Side-chain replacements in a nanobody against an L,D-transpeptidase domain protein

The target is an L,D-TPase catalytic domain-containing protein: MFPRLAFAIAVAAGSILVGSPAQAAPEVVAFSGNYPSGTIVVRTNERRLYLVLGDGSAMRYKVGVGRAGKQWAGVSRVDGKYTYPAWAPPPEIRRDKPSLPEVIPGGSPHNPMGVAALTLTGGEYAIHGTNSPKSIGGFVSYGCIRMYNQDIADLYQRVQVGTPVVVQ

The starting binder is a nanobody, numbered sequentially along its chain: QVQLVESGGGLVQPRGSLRLSCAASGFTISGWIVSWYRQAPGKEREMVSTINVALGIINYSDSVKGRFTISRDNAKNTVYLHMNSLKPEDTAVYYCNAKRVGISPWGQGTQVTVSS

Nothing here is measured in a laboratory: every structure and every outcome is a computer prediction.

The first candidate carries G56F in CDR2, and with the starting design as reference, its predicted affinity decreases sharply. The binder's Gly56 forms a backbone-to-backbone hydrogen bond with the target's Ala88. With phenylalanine there, the model finds no reliable placement for the binder. Glycine has no side chain and allows unusual backbone angles, so the ring may demand room or geometry that this spot cannot offer.

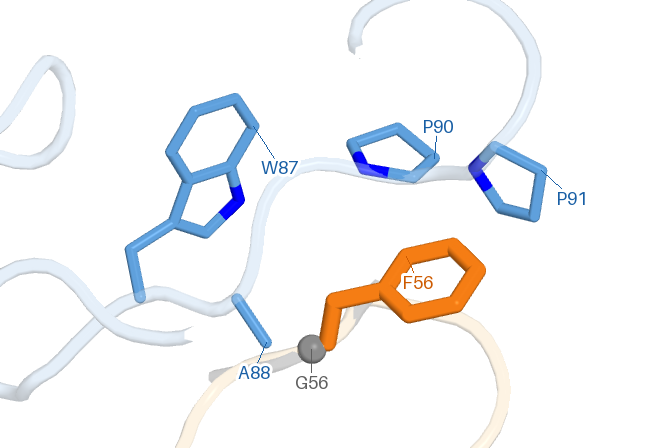
G56F beside target Trp87, Ala88, Pro90 and Pro91, with the old residue in gray, the new one in orange and the target's residues in blue. In every panel, a dashed line is a polar contact in that particular model; the text goes by what most predictions agree on, which may be fewer bonds.

According to the model, V101G in CDR3 probably boosts affinity. The binder's Val101 rests against the target's Thr121, whereas glycine makes no lasting contact. The contacts do not explain the gain, though a more flexible loop might help. This becomes the best design so far, and later candidates inherit Gly101.

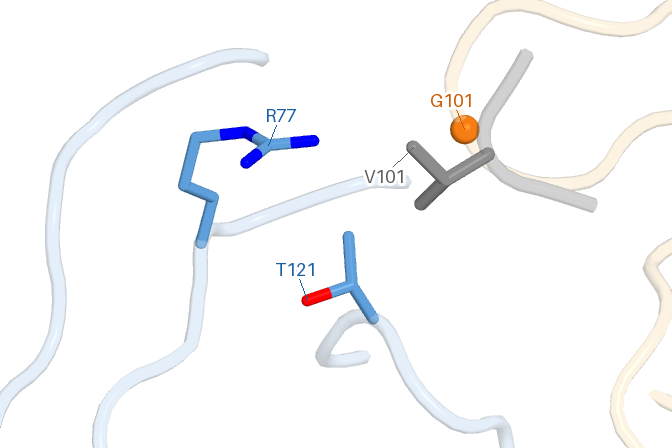
V101G with target Arg77 and Thr121.

If the binder takes L55I and G56D in CDR2, the complex is expected to form far less readily. Its Leu55 lies against target Glu124, Tyr125 and Ala126 and makes a backbone hydrogen bond to Trp87. Isoleucine gives up Ala126 and that bond while reaching Cys144. The binder's Asp56 keeps the bond to target Ala88 and presses on Ala88 and Pro90. The binder shifts, gaining contacts elsewhere, but its Ile57 leaves target Pro85 and Thr119. The new contacts apparently cannot make up for the original fit.

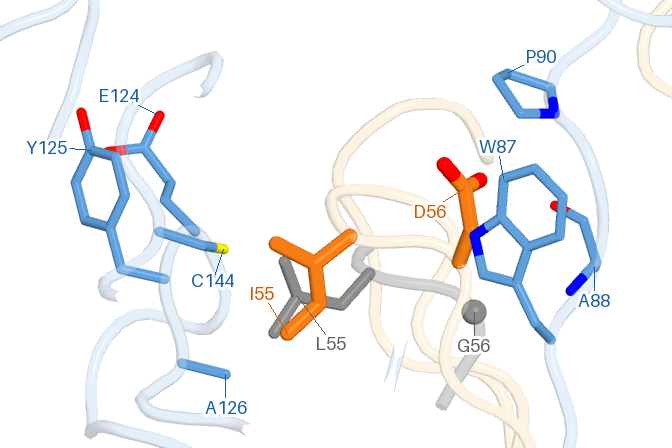
L55I and G56D with target Trp87, Ala88, Pro90, Glu124, Tyr125, Ala126 and Cys144.

Here is what A54I with G56W does in the prediction: it greatly lowers affinity. The binder's Ala54, also in CDR2, only grazes target Pro90 and Gly123, and the candidate has no dependable bound structure. Tryptophan at 56 is the likelier cause, given the result with phenylalanine, but the two replacements are not separated.

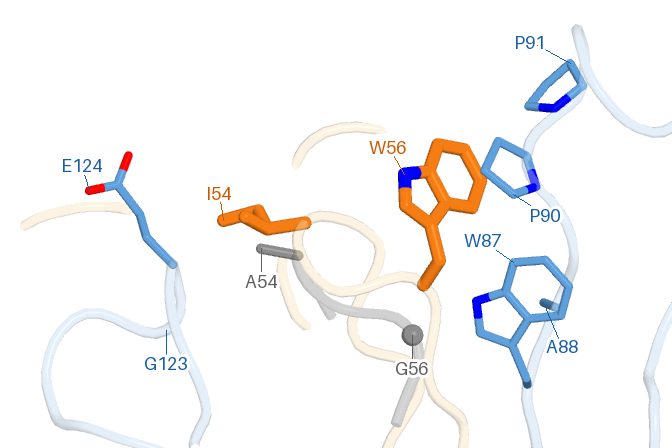
A54I and G56W with target Trp87, Ala88, Pro90, Pro91, Gly123 and Glu124.

Upon I33V in CDR1 and L55H, the modelled complex forms less readily. Valine loses the faint contact that the binder's Ile33 has with target Asp79 and Tyr82. Histidine preserves the contacts of leucine and adds a hydrogen bond to the backbone of target Tyr125, so the contacts offer little explanation. Perhaps burying a polar ring costs more than the new bond returns.

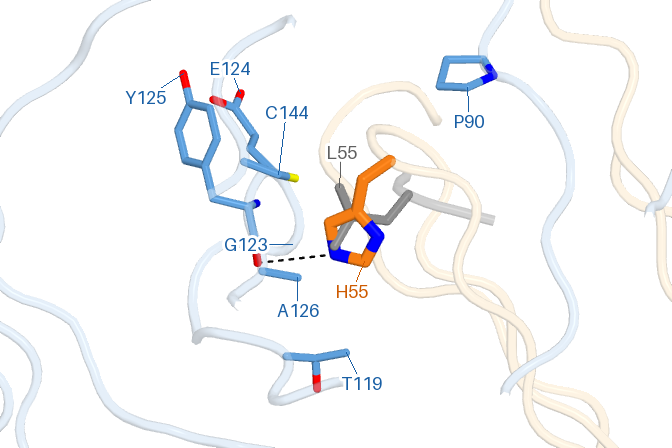
L55H with target Glu124, Tyr125, Ala126 and Cys144.

For the candidate with G56I and I57V, the predicted strength of binding shrinks greatly. The binder's Ile57 ordinarily nestles against target Pro85, Met113, Ala117 and Thr119, a largely nonpolar patch that suits it. Valine is a carbon shorter and might fill the patch less well, but no trustworthy complex emerges, and losing Gly56 could account for the result alone.

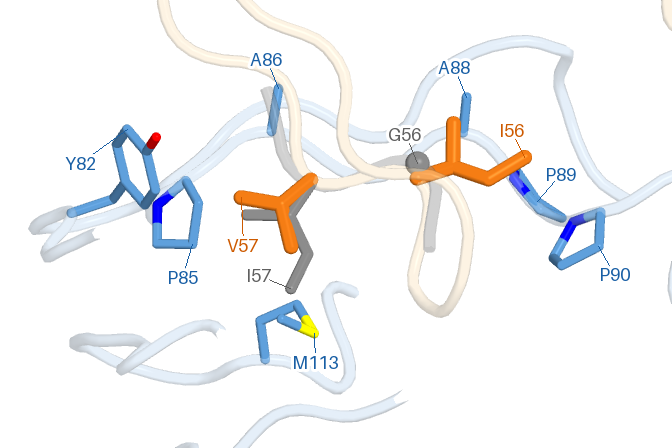
G56I and I57V with target Tyr82, Pro85, Ala86, Ala88, Pro90 and Met113.

Following G31Y in CDR1 and G56Y, computed affinity falls far below that of the best design so far. The binder's Gly31 only brushes target Gly122 and Gly123. With both tyrosines present the model cannot settle on a binding position. Since a ring at 56 is already poorly tolerated, we learn little about position 31.

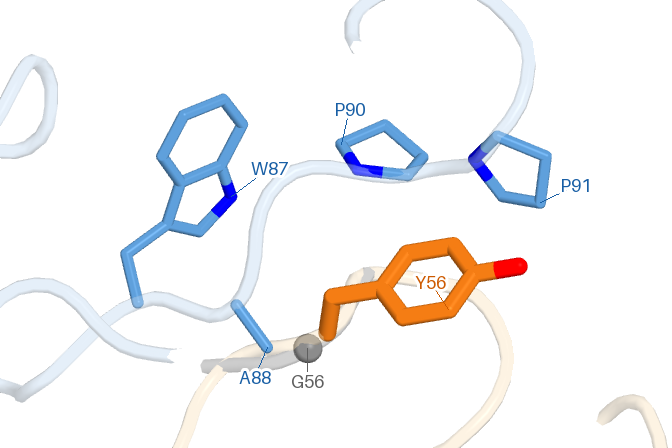
G56Y with target Trp87, Ala88, Pro90 and Pro91.

The model suggests that G56F with I57F lowers affinity drastically. Bulky rings replace both the glycine that bonds to target Ala88 and the isoleucine on the nonpolar patch, and no credible arrangement is found. G56F does this by itself, so phenylalanine at 57 cannot be judged.

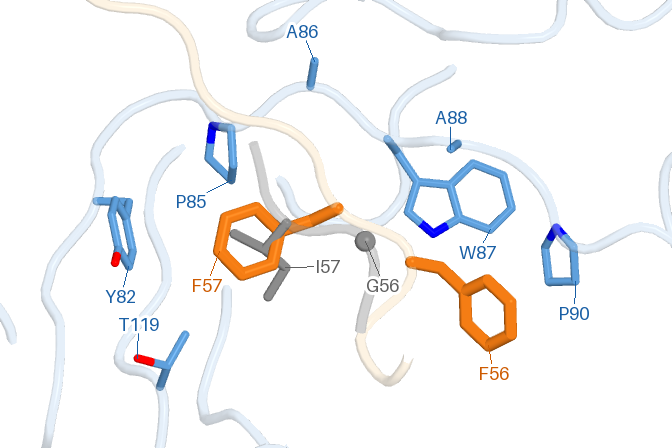
G56F and I57F with target Tyr82, Pro85, Trp87, Ala88, Pro90 and Thr119.

If the binder undergoes I57T and I58L, the complex is predicted to form much less readily. Its Ile58, in CDR2, leans on target Ala86 and pairs with it through a backbone hydrogen bond. Here the binding position becomes uncertain even with Gly56 intact. Threonine brings a smaller, polar side chain to the nonpolar patch, and leucine favors an extended backbone less than isoleucine does. Either could be responsible.

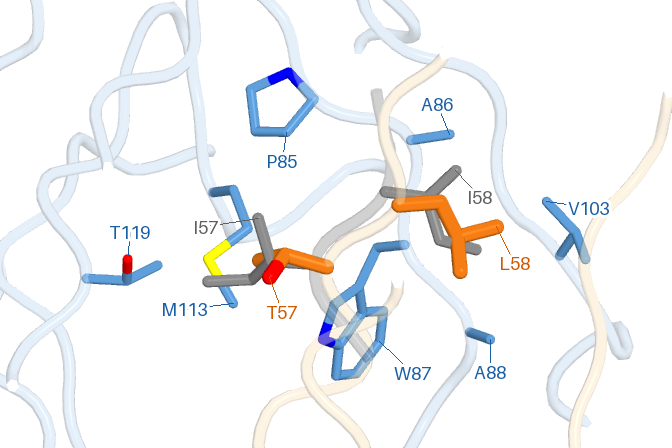
I57T and I58L with target Pro85, Ala86, Val103, Met113 and Thr119.

What T28S in CDR1 does is leave predicted affinity about unchanged. Neither threonine nor serine stays in touch with the target, so removing a methyl group plausibly matters little. The best design so far keeps Thr28.

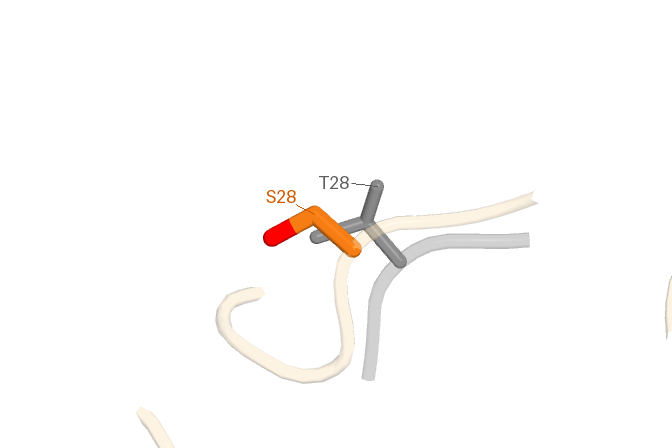
T28S, with no target residue near enough to be drawn.

Upon G56R, the computed complex forms far less readily. The binder's arginine retains the backbone bond to target Ala88 and lies against Ala88 and Pro90. Its Ile58 gains target Val103, while its Ile57 loses Thr119, as in the candidate containing G56D. This suggests that making room for a side chain at 56 unsettles the neighboring residues, even when the hydrogen bond survives.

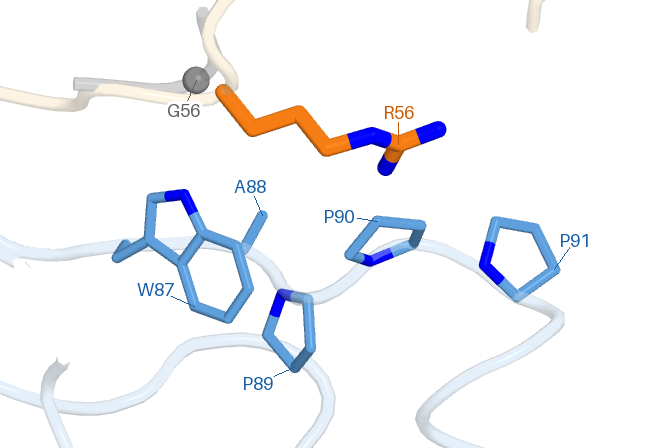
G56R with target Trp87, Ala88, Pro89, Pro90 and Pro91.

For the candidate with I33T and A54K, the modelled strength of binding grows. The binder's Thr33 has no persistent target contact. Its Lys54, however, reaches well beyond the old alanine, lying along target Glu124 and forming a salt bridge with it. Pairing opposite charges is a plausible source of the gain, although neither replacement is tested alone. Both pass into the best design so far.

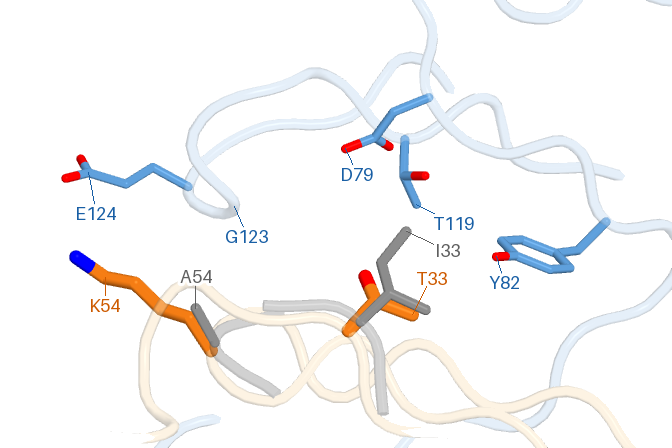
I33T and A54K with target Asp79, Tyr82, Thr119, Gly123 and Glu124.

Relative to that design, expected affinity decreases after K54R and L55V. The binder's Arg54 touches target Gly123 and Glu124 but forms no salt bridge, despite its positive charge. Its Val55 keeps the bond to target Trp87 and the contact with Glu124, but no longer reaches Tyr125 or Ala126. Binder Ile57 picks up target Tyr82, which seems too little to offset the lost charge pair and thinner packing.

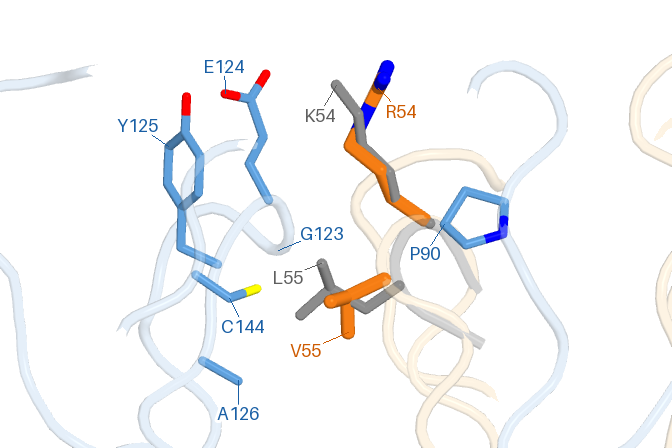
K54R and L55V with target Gly123, Glu124, Tyr125, Ala126 and Cys144.

By the model's estimate, G31K with R100H in CDR3 probably raises affinity. The binder's Lys31 lies against target Glu124 and forms a salt bridge of its own there. Its His100 settles onto target Gly122, which arginine only skims, and its Leu55 now also reaches target Cys144. Both added positive charge near the glutamate and a ring against exposed glycine backbone make chemical sense, and the credit cannot be divided. The best design so far takes both.

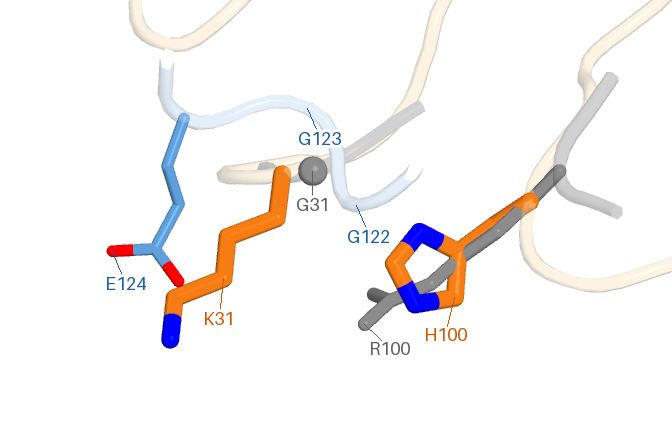
G31K and R100H with target Gly122, Gly123 and Glu124.

With K31P and I58W, the complex is expected to form far less readily. Proline at binder position 31 has no charge and loses hold of target Glu124. The binder's Trp58 keeps its contacts with target Ala86 and adds Val103, but the binder moves: its Leu55 leaves target Cys144, and its Ile57 leaves Ala117 and Thr119. The missing salt bridge and the displaced packing may both contribute.

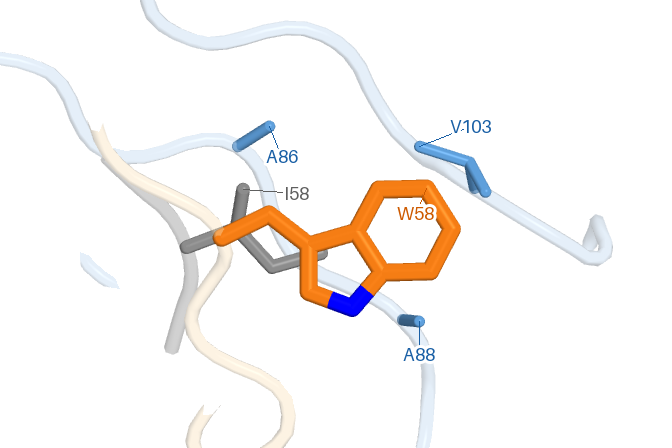
I58W with target Ala86, Ala88 and Val103.

The effect of K54H with L55N is to lower predicted affinity. The binder's His54, shorter than lysine and mostly uncharged, touches target Glu124 without a salt bridge. Its Asn55 keeps the bond to target Trp87 and adds one to the backbone of Glu124, but gives up leucine's packing on Glu124, Tyr125, Ala126 and Cys144. A polar bond seems a poor exchange for these losses.

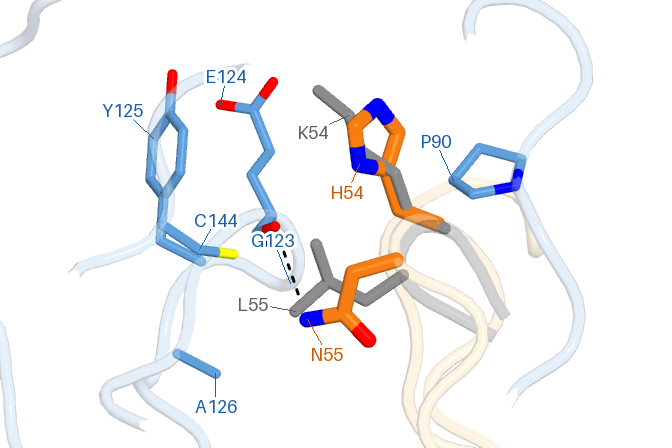
K54H and L55N with target Gly123, Glu124, Tyr125, Ala126 and Cys144.

Upon G56K, the modelled complex forms much less readily, and the binder has no convincing position on the target. Lysine appears in improved designs at 31 and 54, within reach of target Glu124. At 56 it replaces the glycine beside target Ala88, where any side chain seems to be an obstacle.

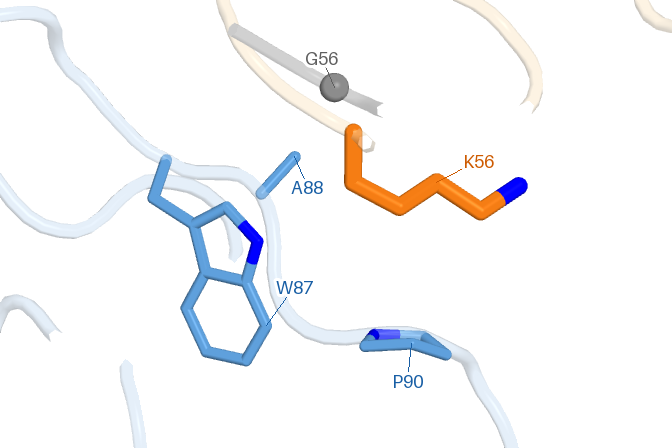
G56K with target Trp87, Ala88 and Pro90.

The best design overall carries G31K, I33T, A54K, R100H and V101G. Its interface is modelled with confidence, and it is predicted to bind far better than the starting design.

Its sequence is: QVQLVESGGGLVQPRGSLRLSCAASGFTISKWTVSWYRQAPGKEREMVSTINVKLGIINYSDSVKGRFTISRDNAKNTVYLHMNSLKPEDTAVYYCNAKHGGISPWGQGTQVTVSS

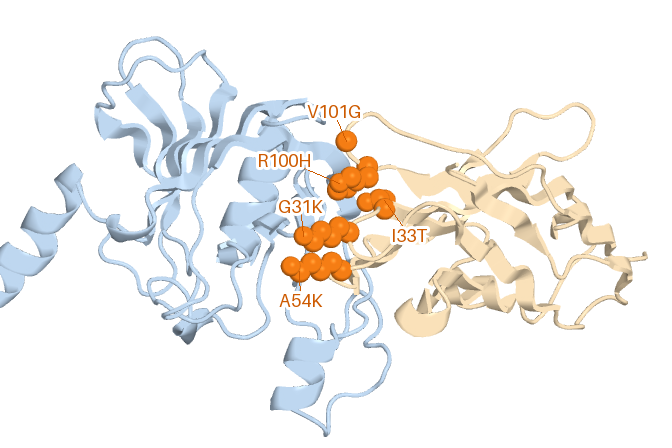
The whole final complex, with the target in pale blue, the binder in pale orange and the side chains that differ from the start as orange spheres.

The predictions favor a binder that keeps the middle of CDR2 intact. Binder Gly56 and Ile58 pair with the backbone of target Ala88 and Ala86, supported by framework Arg72 bonding to target Ala88 and by binder Asn59 resting on target Tyr82. Position 56 calls for glycine, since every candidate with an aromatic, branched or charged residue there fares far worse. On either side, medium-sized nonpolar side chains are preferred: Leu55 against target Glu124, Tyr125, Ala126 and Cys144, and Ile57 against target Pro85, Met113, Ala117 and Thr119. The evidence for 55, 57 and 58 is less direct, because they only change alongside other positions.

Around this core, the predictions favor lysines at binder positions 31 and 54 facing target Glu124, histidine at 100 against target Gly122, and glycine at 101. Thr33 accompanies a gain without a demonstrated role. The things to avoid are a side chain at 56, shorter or polar residues at 55 and 57, and replacements that give up the charge pairing with target Glu124 or gain a contact while pulling binder Ile57 off its patch.